# Fitting a minibinder to the helical face of GrpE

An aspartate juts from a helix of GrpE, a negative charge with leucine and valine for close neighbours. It marks the site for this 76-residue minibinder, designed against the nucleotide exchange factor GrpE from Mycobacteriales. All structures and binding effects here were predicted by computer, and none was measured in a laboratory.

Target sequence: MSTDEAVDGPADGAETAAGAADDRLAERIEDLARVLARQAGTVERLADAEQARATRDRLGADLPLVVDLFALLGDVTACARTAESDREREAFEAVAGRVERLLVGRGGTVVQPRTGEAFDAATMEASDTVDTAEPDEDRTVAEVIAPGLGVPGRSVRPARVVVRVLRSR

Starting binder: SASFLRNFPFSDFAPDEEDRFFIRVLFKLFQYVIPKRRRAGAGPDDQRRLFSVFKILFKDITGSADVFYYALRQIL

Computed backbone of the complex, before any changes:
């Protein structure tokens, strides 16, 4: 049993319809690209926010350790001052350097004012005063009693200093 | 008791004179710090943190945490 098939001829006018379909496809590709670009930007912002949050959590978890390292640094320095030999003093000073390295590695900063530096209430506390006759020495550091401790964004422990005060008018 | 410290596989470690000197230095520091922290009200978490710091210092100075464990055995 044989079956005859019909033959379809090609349609002429398909060129105009193909051009319109190409324009619509291009518009849809551009729309998709805009959506993807917005989603990529949103993902980037979410990733940045998550990284910032993780950083804040890590710094907060480290603060007790940073404070303990700062106290230990003070203790080692005290042991160095009372050392029984030069070899022992040098060993305590070496330990102090290592403690400070650990402290800095955990986000801490040792605040060590210099003599003659302007007093800064944000990072220093005046434990005592001494008189000066020189006007340009007014409110400058005469002596550092103890260093301070800072972390990013704030002072945790002020340095304790003796401040020069201009003698009365 | 310190049975973990006594049984630590420490038998091959023999500190040289420089290691023994640093052990003594760190013991002096430890003996200074512990009573001071107790008077300031240090709790168990504070003590654990302090021991961790000492372990790191021993490792950093001597290249090995074995010096720290050797030192702990000497006080037991």
């Amino acid at each position: 049993m044989s079956t005859d098939e019909a033959v379809d001829g090609p349609a002429d006018g398909a060129e105009t319809a193909a051009g319109a379909a190409d324009d619509r496809l291009a518009e849809r590709i551009e729309d998709l690209a805009r959506v993807l670009a917005r989603q990529a930007g949103t993902v980037e912002r979410l990733a940045d926010a998550e990284q910032a949050r993780a950083t804040r959590d890590r710094l907060g978890a480290d603060l007790p350790l940073v404070v303990d390292l700062f106290a230990l640094l003070g203790d080692v320095t005290a042991c160095a001052r009372t050392a029984e030999s030069d070899r022992e003093r040098e060993a305590f000073e070496a330990v102090a350097g290592r403690v400070e390295r650990l402290l800095v590695g955990r986000g801490g900063t040792v605040v060590q004012p210099r003599t003659g530096e302007a007093f800064d209430a944000a990072t220093m506390e005046a434990s005592d005063t001494v008189d000066t006759a020189e006007p340009d020495e007014d409110r400058t550091v005469a002596e550092v009693i103890a260093p301070g401790l800072g972390v990013p964004g704030r002072s945790v422990r002020p340095a304790r200093v003796v401040v020069r005060v201009l003698r009365s008018r | 008791s310190a049975s973990f410290l006594r049984n630590f596989p420490f038998s091959d470690f023999a500190p040289d004179e420089e290691d023994r000197f640093f052990i003594r230095v760190l013991f002096k520091l430890f003996q200074y710090v512990i009573p001071k922290r107790r008077r300031a009200g240090a709790g168990p978490d504070d003590q654990r943190r302090l021991f961790s710091v000492f372990k790191i210092l021993f490792k950093d100075i001597t290249g090995s945490a074995d010096v720290f464990y050797y030192a702990l055995r000497q006080i037991l």

That aspartate, D75, lay on a mostly hydrophobic surface with D68 and R98 toward one end and R87 and E88 toward the other. The binder met it with its second and third helices. Residues named here from P64 upward belong to the target, and lower numbers to the binder. Each trial mutated the best design so far, called the template, and was compared with it.

## Trial 1: L26H and R49H

L26 in helix 2 rested on the target's V95, while R49 in helix 3 touched L65 and formed a salt bridge with D68. With histidine at both positions, predicted binding was far weaker, and no reliable bound structure emerged. Histidine is more polar than leucine, and shorter than arginine and mostly uncharged, so either replacement could have been responsible.

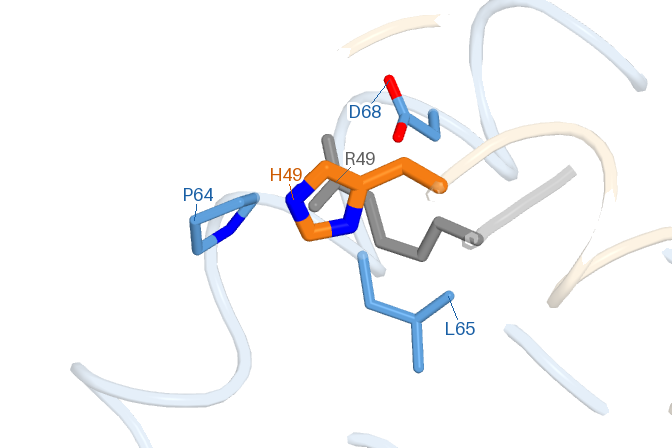
R49H near the target's P64, L65 and D68, with the old side chain gray, the new one orange and target residues blue. Here and below, any dashes link polar atoms that lie close in one sampled model; the discussion ignores those that don't recur across predictions.

## Trial 2: V33A

V33 in helix 2 pressed against D75. Trimming it to alanine was predicted to strengthen binding, and this became the template. A33 only grazed D75, while the binder's E18 gained a salt bridge to R87 and V53 met D68. A branched, greasy side chain probably crowded the carboxylate, and removing it may have let the helices settle closer.

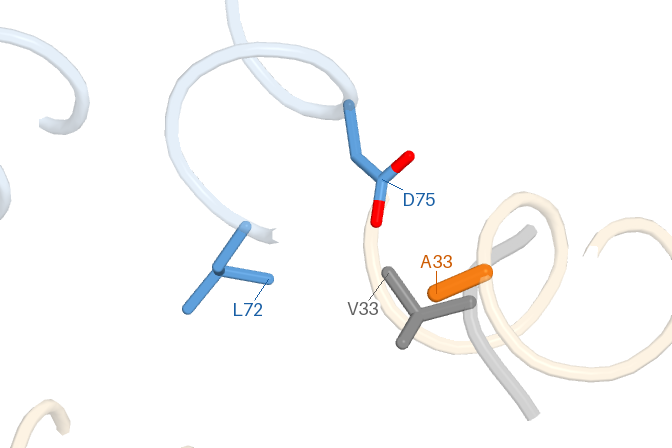
V33A beside the target's L72 and D75.

## Trial 3: L29V and I61L

L29 nestled against L72, D75 and V76, whereas I61 in helix 3 only brushed V95 and R98. The pair came out behind in the prediction. V29 kept V76 and found F92 but lost L72 and D75, while L61 remained marginal. The shorter reach of valine seemed the likelier cause, though neither mutation was tried alone.

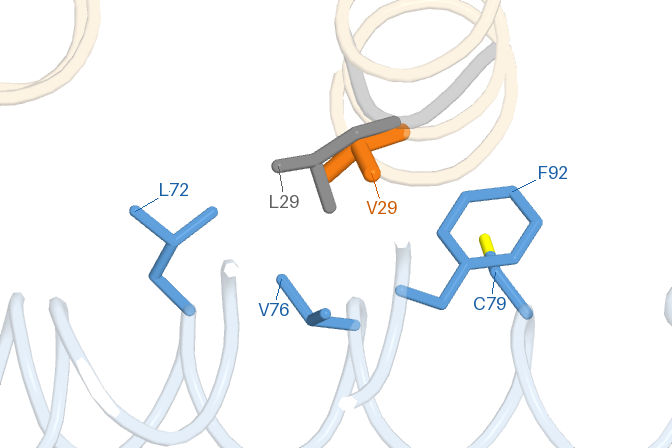
L29V among the target's L72, V76, C79 and F92, with the old binder laid onto the new pose.

## Trial 4: F21Y and D60V

F21 in helix 2 lay across R87, E88 and A91. D60 in helix 3 touched L102 and held R98 through a salt bridge and a backbone hydrogen bond. Predicted binding was weaker after these mutations. Y21 hydrogen-bonded to the backbone of E88, but the binder's E17 and E18 let go of R87. V60 could only lean on R98 and L102, so the missing charge pairing plausibly contributed.

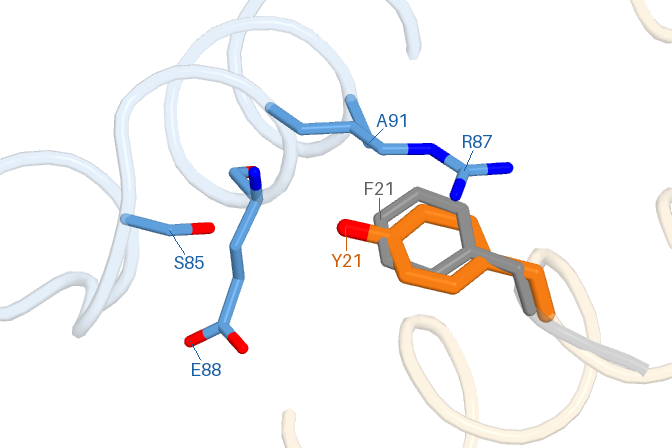
F21Y with the target's S85, R87, E88 and A91.

## Trial 5: A33M and L57F

A33 sat just off D75, and L57 in helix 3 touched V99. Enlarging both was predicted to be very harmful. M33 pressed on D75 and F57 spread over V95, R98, V99 and L102, but the binder's V25 lost A91 and L29 lost L72. The added bulk may have propped helix 2 away from the surface.

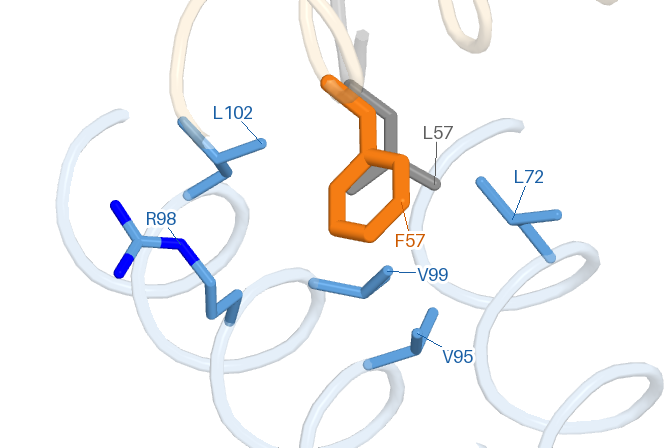
L57F among the target's L72, V95, R98, V99 and L102.

## Trial 6: E18L and I61P

E18 in helix 2 paired with R87, and I61 lay at the fringe of V95 and R98. This variant was expected to be a much weaker binder, and it could not be placed on the target with confidence. Leucine cannot form a salt bridge, and proline lacks the backbone NH that a helix normally uses, so lost charge or a distorted helix 3 might explain it.

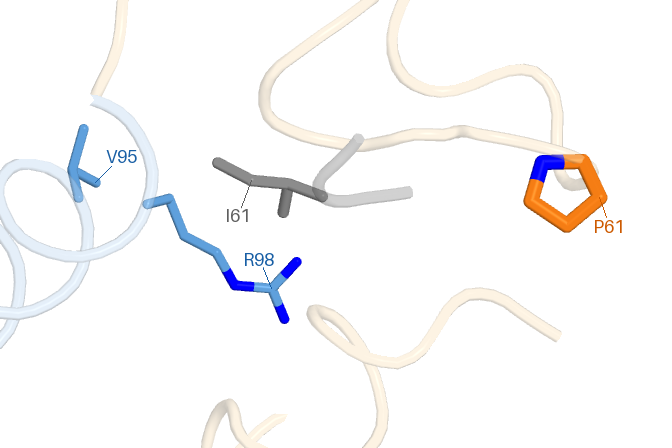
I61P near the target's V95 and R98, with the variant laid onto the earlier design's pose.

## Trial 7: K36Q and R37Q

K36 and R37 in helix 2 each formed a salt bridge with D75. Replacing them with glutamine was predicted to weaken binding. The binder shifted, Q36 merely touched D75, and Q37 had no lasting contact. The aspartate probably needed a positive partner to offset being partly covered by the binder.

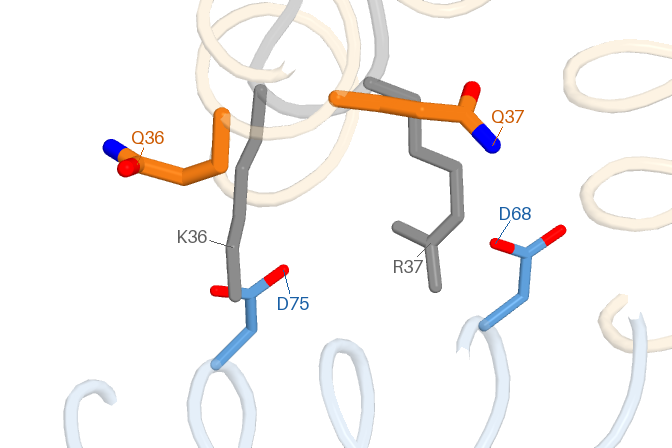
K36Q and R37Q near the target's D68 and D75, with the old binder laid onto the new pose.

## Trial 8: R37L and L57K

Here R37, a partner of D75, changed together with L57, which rested on V99. The design fell far behind in the prediction, with no dependable binding arrangement. Both swaps looked chemically mismatched: leucine took a positive charge away from an aspartate, and lysine brought one to a hydrophobic patch beside R98.

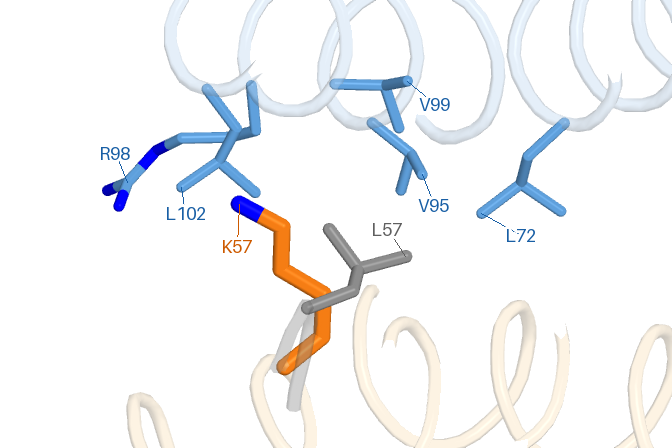
L57K near the target's L72, V95, R98, V99 and L102, with the variant laid onto the earlier design's pose.

## Trial 9: R6Y and I56Y

R6 in helix 1 had no regular contact with the target, while I56 in helix 3 lay against L65 and L102. Tyrosine at both sites was predicted to be harmless but no help, so the template stayed. In a shifted pose, Y6 reached R101, and Y56 added L69 and a hydrogen bond to R106. These gains may have been offset as E18 parted from R87.

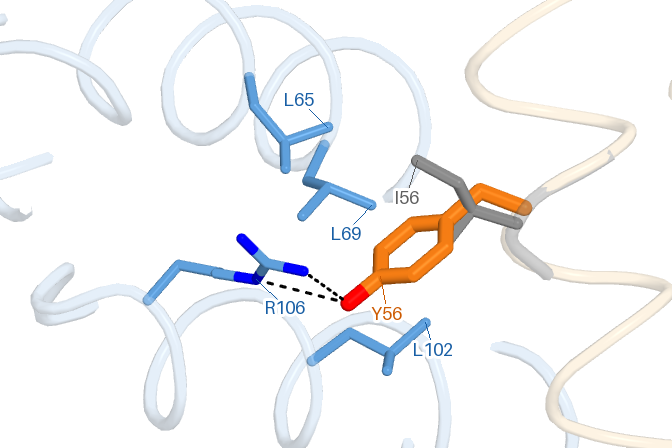
I56Y with the target's L65, L69, L102 and R106.

## Trial 10: F21L and F54L

F21 covered R87, E88 and A91, and F54 in helix 3 scarcely reached L72. With leucine at both, predicted binding was stronger, and the pair was carried forward. L21 kept the same partners and L54 settled onto L72. As the pose adjusted, the binder's L57 gained R98 and L102, and F58 met V95. Shedding rigid rings may have let the helices seat better, though the credit could not be divided.

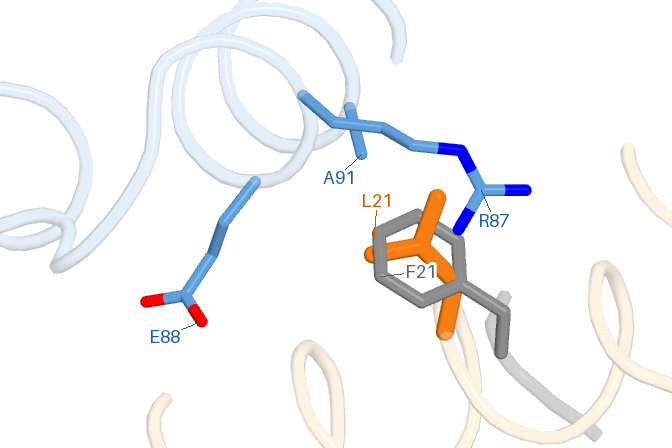
F21L against the target's R87, E88 and A91.

## Trial 11: K28R and I61V

K28 in helix 2 formed salt bridges with E84 and E88 and lay on F92, and I61 now rested on V95 and R98. These conservative mutations left predicted binding about the same and were not kept. R28 retained E88 and F92 but traded E84 for hydrogen bonds to T82, while V61 fell out of contact. Preserving a long, positive side chain at 28 probably preserved its main role.

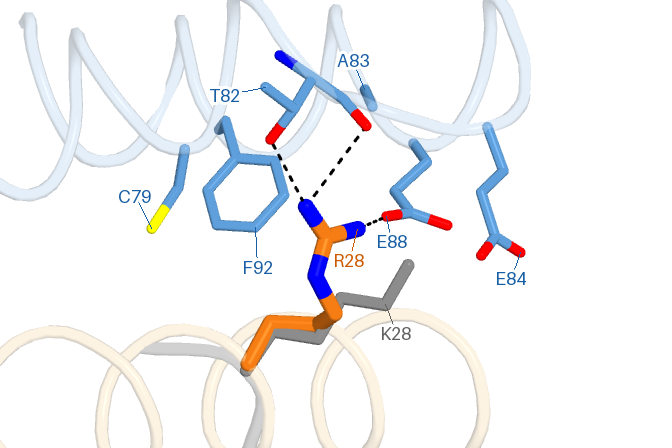
K28R among the target's C79, T82, A83, E84, E88 and F92.

## Trial 12: L57F

L57, now touching R98, V99 and L102, was mutated on its own. The variant came out level in the prediction, and leucine stayed. F57 added L69 and L72 to its partners without any apparent benefit. This tolerance pointed to A33M as the likelier problem in trial 5, although the template had changed in between.

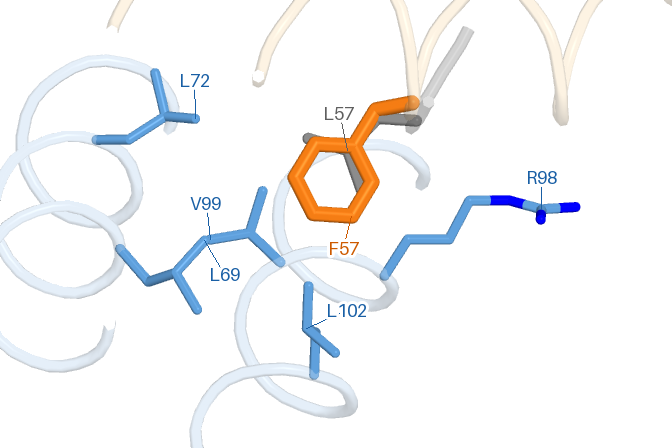
L57F with the target's L69, L72, R98, V99 and L102.

## Trial 13: I34V and V53A

I34 in helix 2 made no sustained target contact, and V53 in helix 3 skimmed L65, L69 and L72. Shrinking both was predicted to be helpful, giving a new template. Neither new residue made firm contact, but the binder moved: F22 gained A94, V25 regained A91, and R49 hydrogen-bonded to the backbone of P64. The benefit was probably indirect, through a better seating of the helices.

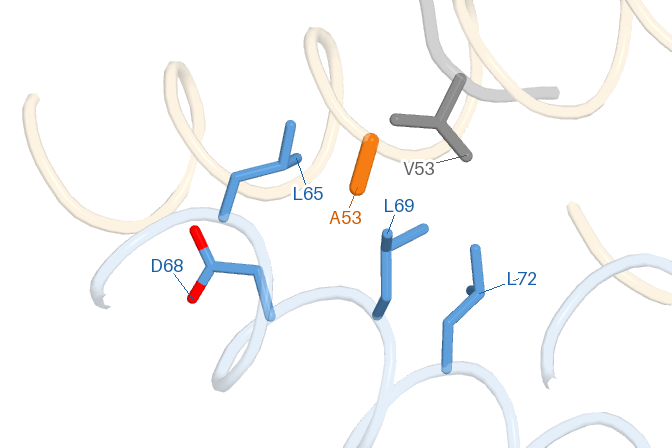
V53A facing the target's L65, D68, L69 and L72.

## Trial 14: L50A and I56A

In helix 3, L50 lightly touched L72, and I56 lay on L65 and L102. The double alanine variant was expected to be a weaker binder. A56 lost L65 and hardly reached L102, while A50 grazed D68. The binder's R37, S52 and A53 engaged D68, but R49 lost both D68 and P64. This trimming seemed to remove useful hydrophobic contact.

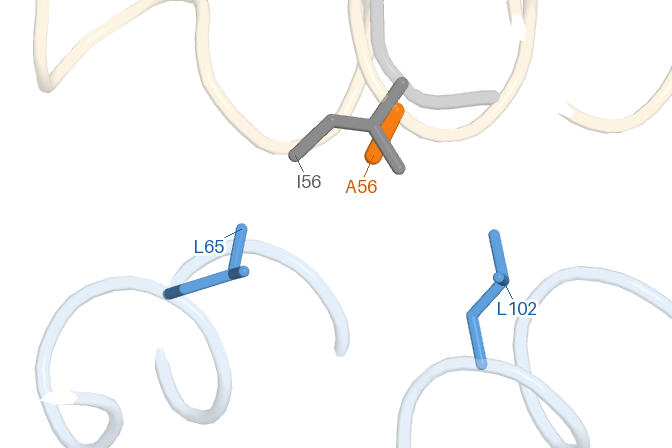
I56A near the target's L65 and L102.

## Trial 15: R49Y and L50P

R49 lay along P64 and D68, hydrogen-bonded to the first and salt-bridged to the second, while L50 sat at the edge of L72. Predicted binding was much weaker with tyrosine and proline in their places. Y49 touched only A71, and P50 just skimmed D68. Losing the arginine's polar grip and putting proline inside helix 3 were both plausible causes.

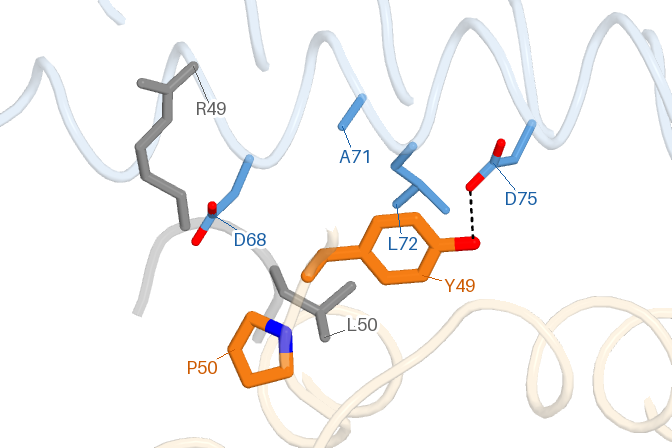
R49Y and L50P near the target's D68, A71, L72 and D75, with the old binder laid onto the new pose.

## Trial 16: V25M and I61W

V25 in helix 2 fitted against A91 and F92, and I61 against V95 and R98. The larger replacements were predicted to weaken binding and were dropped. M25 added E88, but W61 touched only R98, and the shifted binder's F22 lifted off A91 and A94. The extra volume may have disturbed an already close fit.

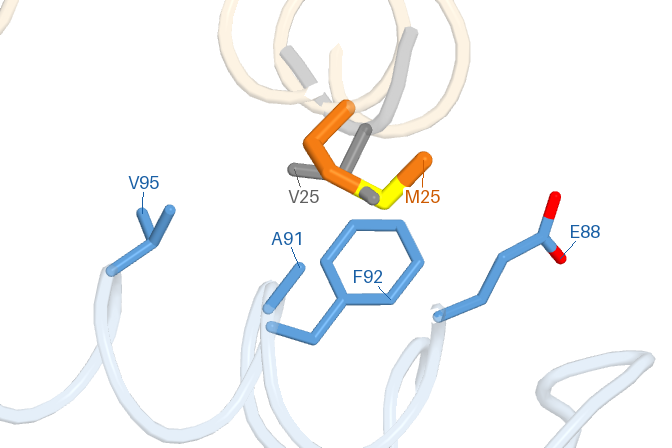
V25M with the target's E88, A91, F92 and V95.

## The final design

The best design came from trial 13 and carried F21L, V33A, I34V, V53A and F54L, each a move to a smaller side chain. It was expected to be a far stronger binder than the start, and its interface was modelled with confidence.

Final binder: SASFLRNFPFSDFAPDEEDRLFIRVLFKLFQYAVPKRRRAGAGPDDQRRLFSALKILFKDITGSADVFYYALRQIL

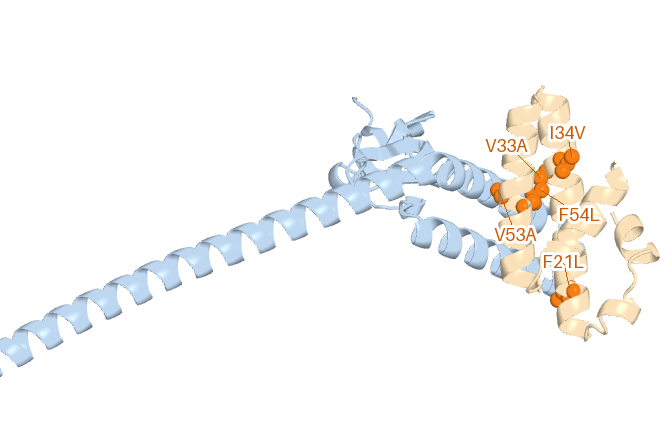
The final complex, with the target pale blue, the binder pale orange and the side chains that differ from the start as orange spheres.

## What GrpE wants from a binder

The predictions favored a hydrophobic core of moderately sized side chains. On binder helix 2, L21, F22, V25 and L29 covered the target's A91, F92, V95, L72 and V76, with Y32 beside C79. On helix 3, L54, I56, L57 and I61 met L65, L72, V95, V99 and L102. Aromatic rings were tolerated at 56 and 57, with no predicted gain.

Around that core, the favored designs matched charges: K36 and R37 for D75, R49 for D68, a positive residue at 28 for E88, D60 for R98 and E17 for R87. They also left room, with alanine at 33 and, as part of a paired change, at 53.

Most setbacks involved paired mutations, so the warnings are inferences. The predictions argued against bulk at 33, neutralizing the partners of D75, D68 or R98, shortening 29 or 56, lysine at 57, enlarging 25 and 61 together, and proline in helix 3.